Sequence edits to a minibinder against a Chryseobacterium RelE/ParE family toxin

The target is a RelE/ParE family toxin of a type II toxin-antitoxin system from Chryseobacterium, possibly one domain of the full protein. The site considered here is a lysine-rich surface made up of helices, a strand and an adjoining loop.

Target sequence: MQKKIRNPFWISTTLLKVLRKNYLMKKAKIVISKNANFDLKEISDWYNRLNKKLIWIFLKDFKEKVKYISENPLACETRYENYRIAFLKKFPFGIHYSYNAEENIIEIYSVFHTSRNTKQLEDRK

Starting 64-residue minibinder: MKFKVVTVQADFDENEEGAEEKLKEKKEEAKEEVRKDEEYKDYEIIEIFEFPNGVFIFLLEPKN

Folding the sequences together gives this model.
């Protein structure tokens, strides 16, 4: 939504802020579902048993991929029932999400190992 | 002792004027929420993964 301009002396600053918001691509709002939060805790518990330093690296990889999809919500193709999958770079997990273009919201509803299938995801609903 | 992962989702409008300053405020509020939680009283925040829309993921380590 564009701001009303009330004073010409502030046009350069206020107008630039409005133009950046309206012209530059807006980042999508990220919502992490209860299921996705549970998945992140399960993954961290698993890496705690192997090498706890892997949790830090995993979360960094996850953050970088979430940043990417928030900036590029349509980049990954729809895979099934309007869900998309973005794969982590360093770890064998996919971020399963949907994008609501009207609200500009990405809902992350699962973080699954790449060997899991979509039937397991559907059973969570 | 094992790490814990905690997610806090703040109510935040990134399109609002002053959003960058408000995000910093929401981050501090989220940190306090975690620190005051009895479940995590024996834990220390060692990393915060911050998202621009007010989602914060905390990595916690036992104090001992």

All structures and outcomes below are computed predictions, plausible but untested by experiment. Edits always refer to binder residues, and each trial is built on and compared with the best design so far.

Trial 1. K2->Y, F3->D and N53->E alter loop residues of the starting design, which has no reliable placement on the target. Once these edits are made, the predicted interaction is undermined, and they are dropped. The binder's position remains uncertain, so no contact explains the decline.

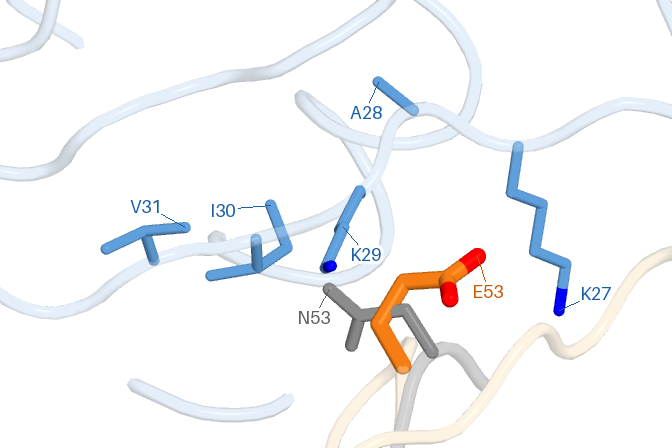
The N53->E edit with target K27, A28, K29, I30 and V31; in close-ups the old side chain is gray, the new one orange and target residues blue. Throughout, dashed lines are the polar contacts of just the one model drawn; the text follows the consensus of the predictions, so the two can differ.

Trial 2. F51->L replaces an aromatic residue in the binder's second strand, whose contacts cannot yet be assigned. The likely result is a large gain in predicted affinity, and the edit is carried forward. The binder now adopts a defined pose, with L51 against target K63 and V66. The smaller, more flexible leucine probably fits between the valine and the lysine's hydrocarbon stem better than a rigid ring does.

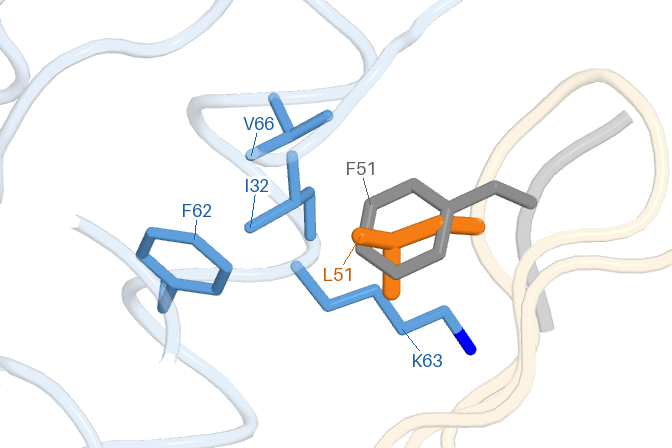
The F51->L edit with target I32, F62, K63 and V66.

Trial 3. M1->I, L51->V and N53->V are combined. Beforehand, the M1 backbone hydrogen-bonds to target K52, L51 meets target K63 and V66, and N53 bonds to the target A28 backbone while resting on K29. Relative to the best design so far, modelled binding is far worse, and the edits are discarded. I1 only grazes target N48, V53 has no stable partner, and binder P52 leaves target S70, although V51 keeps its neighbors. The lost hydrogen bonds plausibly outweigh new packing on target V31 and I55.

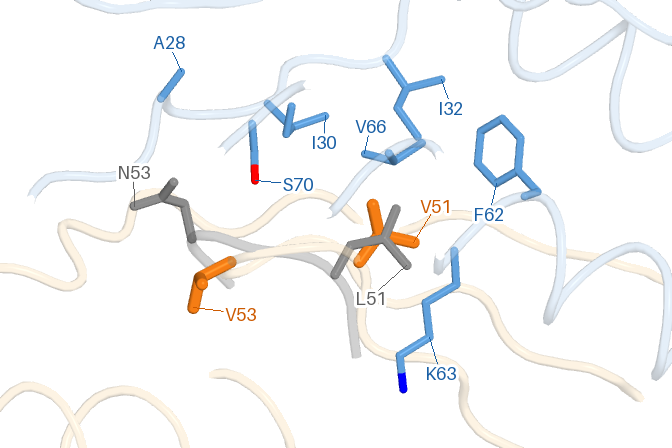
The L51->V and N53->V edits with target A28, I30, K63, V66 and S70.

Trial 4. M1->P, K2->L and F3->L rewrite the N-terminal loop. M1 bonds to target K52, K2 lies against target N48, and F3 bonds through its backbone to N48 while touching target K52 and I55. With these edits installed, the design is expected to be a superior binder, and it becomes the best design so far. Those contacts all persist, and L3 also reaches target W56. Better nonpolar packing or a loop stiffened by proline may contribute, but the edits are not separated.

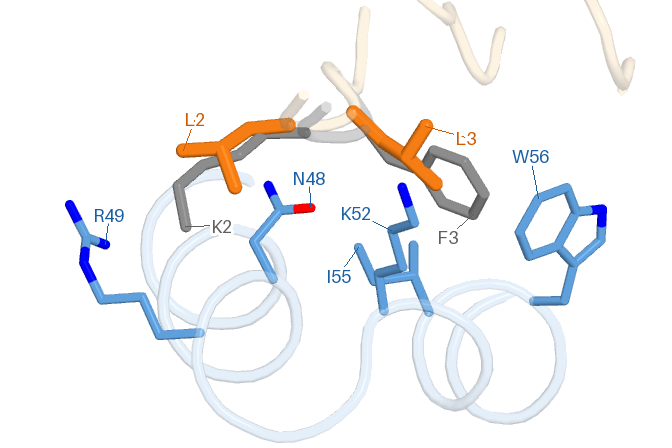
The F3->L and K2->L edits with target N48, R49, K52, I55 and W56.

Trial 5. E20->K reverses a charge on the binder's helix, at a position without sustained target contact. Under this edit, predicted affinity hardly moves, and E20 is retained. The lysine also stays clear of the target, which probably explains the indifference.

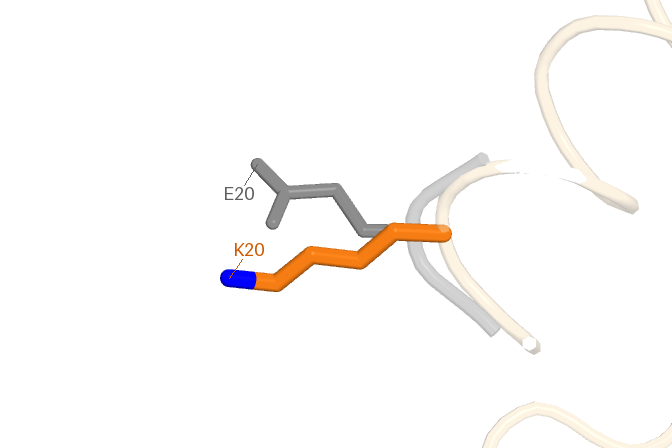
The E20->K edit, with no target residue near enough to draw.

Trial 6. K36->N removes a charge from another helix residue outside the interface. Once it is made, the modelled interaction is essentially preserved, and the edit is not adopted. Like the lysine, the asparagine finds no lasting partner on the target.

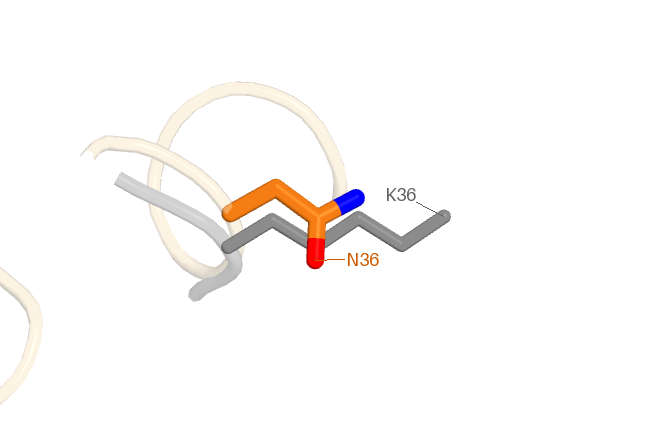
The K36->N edit, with no target residue within drawing range.

Trial 7. L2->E, Q9->D, E50->P and L51->F are applied together. L2 contacts target N48, and Q9 both touches target I32 and bonds to its backbone. E50 skims target K63, while L51 sits among target F62, K63 and V66. The prediction is a large loss in affinity, so none is kept. D9 disengages, E2 barely reaches N48, and binder V5 and P52 lose target L59 and K67, respectively. F51 keeps the same neighbors. Likely causes include the lost bond at position 9, the returning ring, and a proline ill suited to a strand.

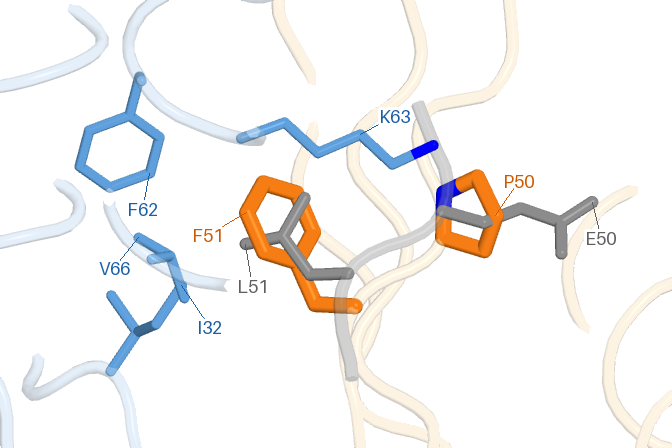
The L51->F and E50->P edits with target I32, F62, K63 and V66.

Trial 8. The edits are L2->I, L3->N, Q9->M and E50->R. L2, Q9 and E50 start with the contacts just described, while L3 bonds to target N48 and covers K52, I55 and W56. Computed binding falls far below that of the best design so far, which stands. I2 and N3 make only glancing contacts, and binder P1 loses its bond to target K52. M9 lies on target V31 and I32 without a hydrogen bond, and R50 still only skims K63. A small polar residue at position 3 probably loosens the N-terminal loop, compounding the loss at position 9.

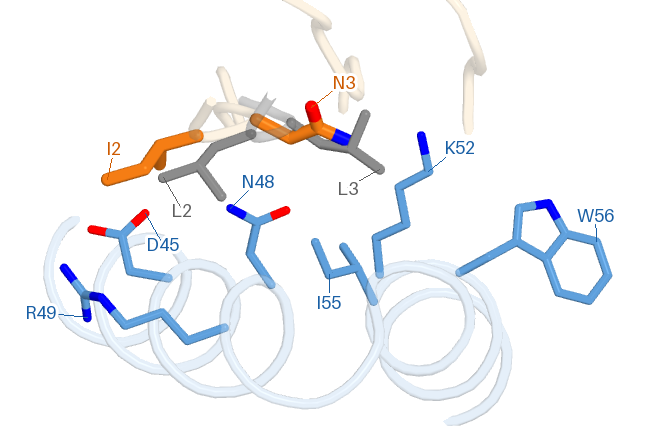
The L3->N and L2->I edits with target D45, N48, K52, I55 and W56.

Trial 9. L3->K accompanies T7->I, A10->P and E14->D. L3 occupies the patch around target I55, T7 hydrogen-bonds to target N37, A10 has no regular partner, and E14 rests on target K27. With this set installed, the design is predicted to be an inferior binder and is set aside. K3 retains only I55, I7 touches target I32 and N37 without the bond, and D14 scarcely reaches K27. Bonds to target K52 and A28 also vanish, although binder D11 gains a salt bridge to target K29. Lost hydrogen bonds and a positive charge near K52 are both plausible costs.

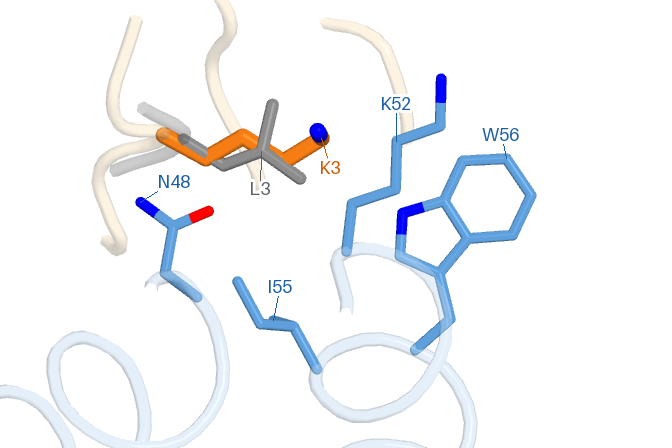
The L3->K edit with target N48, K52, I55 and W56.

Trial 10. N15->D adds a negative charge at a loop residue that brushes target K27. Under this edit, computed affinity stays about level, and N15 remains. D15 settles against target K26 but forms no salt bridge, suggesting that merely placing an acid near lysines adds little.

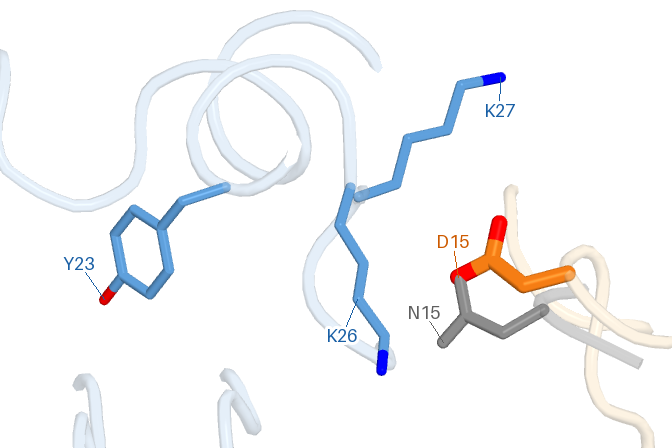
The N15->D edit with target Y23, K26 and K27.

Trial 11. L2->E, L3->Y and N15->G change the two leucines beside target N48 and the asparagine near target K27. Once they are made, the predicted interaction is roughly preserved, and the best design so far is unchanged. E2 still contacts N48, despite approaching the like-charged target D45. Y3 keeps the backbone bond and the packing on target K52 and I55, though not W56, and G15 grazes target K26. The loop appears to tolerate substitution while these main contacts survive.

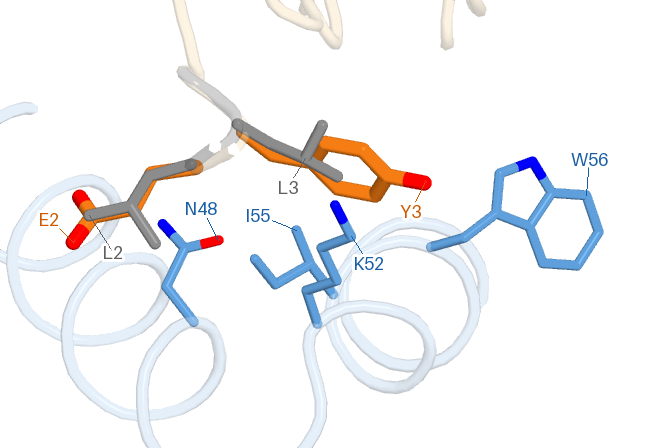
The L3->Y and L2->E edits with target N48, K52, I55 and W56.

Trial 12. L3->Y, E14->D and F49->P are tested together. L3 lies by target I55 and E14 by target K27, while F49 in the second strand spans target W56, L59, K60 and K63. The expected result is a large loss in affinity, and the set is rejected. P49 barely reaches W56 and K63, binder E47 leaves W56, and binder P1 loses its bond to target K52. Y3 behaves as in trial 11, and D14 forms a salt bridge with K27. Suspicion therefore falls on the proline, which removes a broad aromatic surface and may distort the strand.

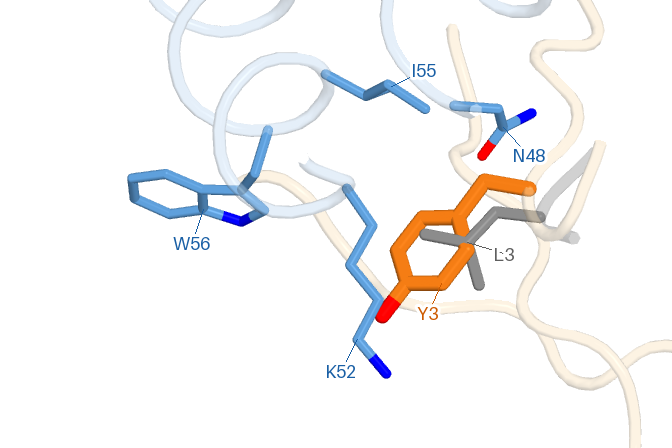
The L3->Y edit with target N48, K52, I55 and W56.

Trial 13. A10->L in a loop joins E20->K, L23->A and K36->N in the helix. None of the original residues contacts the target consistently. Against the best design so far, predicted binding is better, and all four edits are carried forward. The new residues also lie outside the interface, but binder D11 gains a salt bridge to target K29, and N15 bonds to the target K27 backbone. Binder N53 switches its bond from target A28 to I30, and P52 leaves target K67. An indirect adjustment of the loop following position 10 is plausible. E20->K and K36->N are each neutral alone, which points tentatively to the other two edits or to the combination.

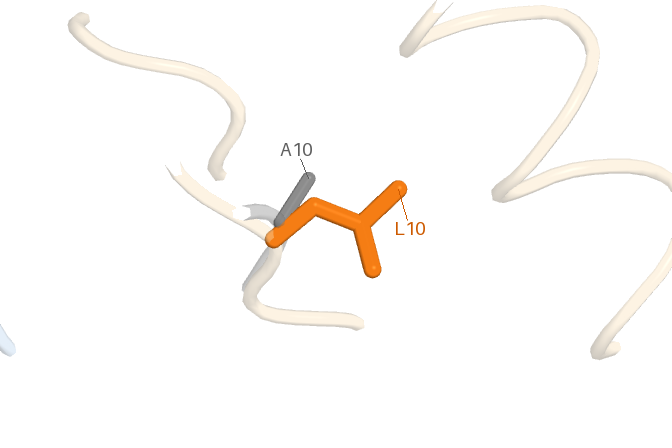
The A10->L edit, with no target residue close enough to show.

Trial 14. Q9->M, E44->K and L51->F affect the strands. Q9 bonds to the target I32 backbone, E44 has no steady partner, and L51 contacts target K63 and V66. With these edits installed, the design is modelled as a weaker binder and is not retained. M9 touches target V31 and I32 but forfeits the bond. F51 adds target F62, yet binder P52 loses target S70, and some packing on target I55 and W56 disappears. The missing bond and a ring that shifts the binder may both contribute.

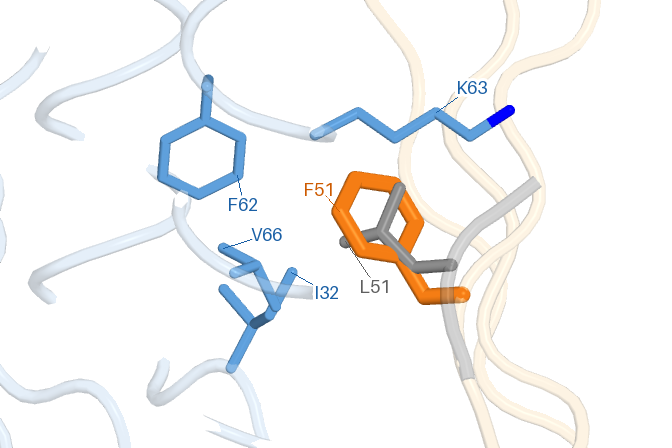
The L51->F edit with target I32, F62, K63 and V66.

Trial 15. E14->K reverses the charge of a residue that now forms a salt bridge with target K27. Under this edit, predicted affinity moves downward, so E14 stays. K14 has no stable contact, and neighboring N15 loses its hold on target K26 and K27. Repulsion from these lysines probably displaces the binder loop.

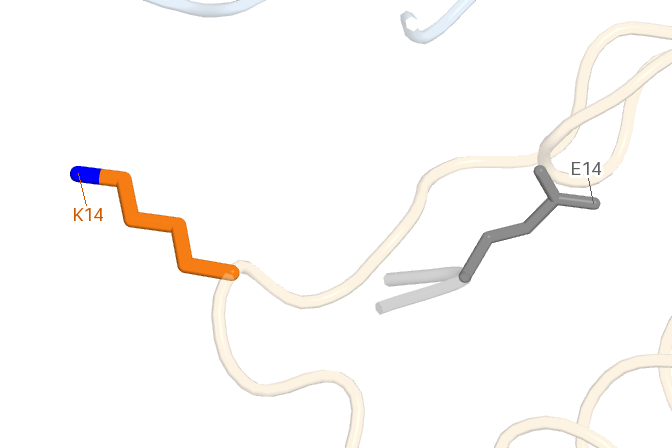
The E14->K edit, with the old binder overlaid on the new pose and no target residue near enough to draw.

Trial 16. L59->F enlarges a residue in the binder's third strand that lies against target I55 and W56. Once it is made, the computed interaction is severely undermined, and the leucine is kept. The binder can no longer be placed reliably, so new contacts cannot be read. The ring may be too bulky for this part of the interface.

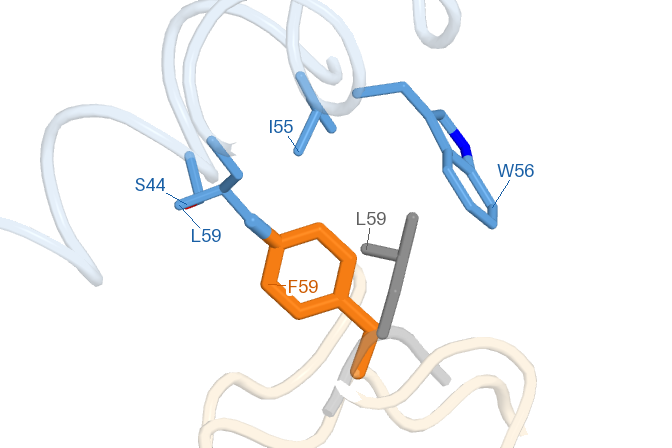
The binder's L59->F edit with target S44, I55, W56 and L59.

Trial 17. Q9->N shortens by one methylene the amide side chain that bonds to and rests on target I32. The predicted effect is a loss in affinity, and Q9 is retained. N9 preserves the hydrogen bond but not the packing. Binder N53 also loses its bond to target I30, although binder V55 gains contact there. Glutamine's length apparently allows bonding and packing at once.

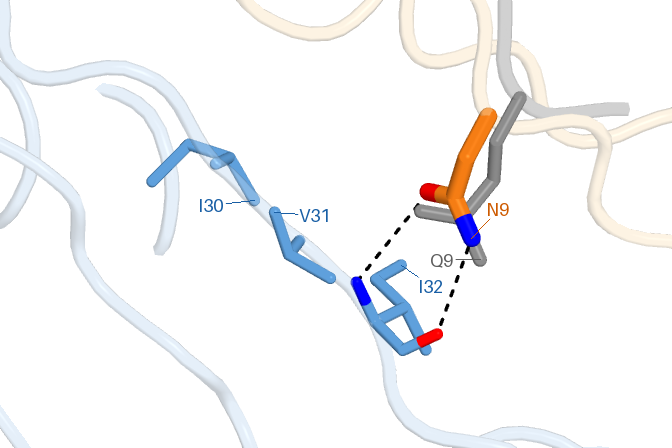
The Q9->N edit with target I30, V31 and I32.

The best design overall comes from trial 13 and carries M1->P, K2->L, F3->L, A10->L, E20->K, L23->A, K36->N and F51->L. It is predicted to bind far better than the start, with a confidently modelled interface.

Final sequence: PLLKVVTVQLDFDENEEGAKEKAKEKKEEAKEEVRNDEEYKDYEIIEIFELPNGVFIFLLEPKN

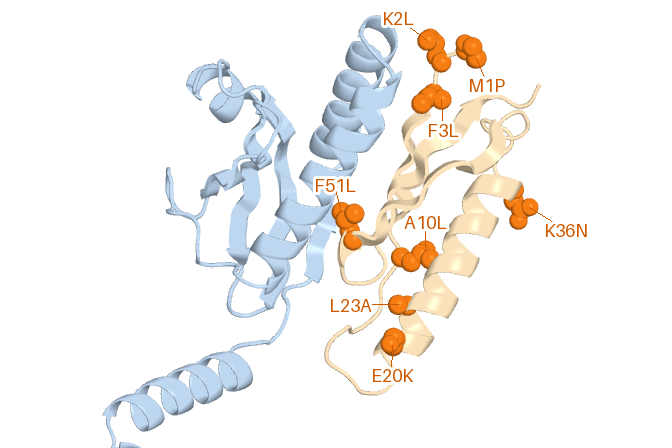
The final complex, with the target pale blue, the binder pale orange and side chains that differ from the start as orange spheres.

Against this target, the predictions favor a closely sized nonpolar face over the helices. Binder F49 supplies a broad ring across target W56, L59, K60 and K63, supported by binder V5, I46 and I57. Leucine is strongly preferred to phenylalanine at binder positions 51 and 59. The N-terminal loop fares best with its backbone bonds to target N48 and K52 intact and a large uncharged residue, such as leucine or tyrosine, at position 3.

Around the target's strand and loop, the predictions favor specific polar partners. Binder Q9 and N53 bond to the strand backbone, T7 bonds to nearby target N37, and acidic D11 and E14 pair with target K29 and K27. Single edits argue against a positive charge at binder position 14 or a shorter amide at 9. Combined edits argue, less directly, against proline at 49 or 50, asparagine or lysine at 3, and nonpolar replacements at 7, 9 or 53.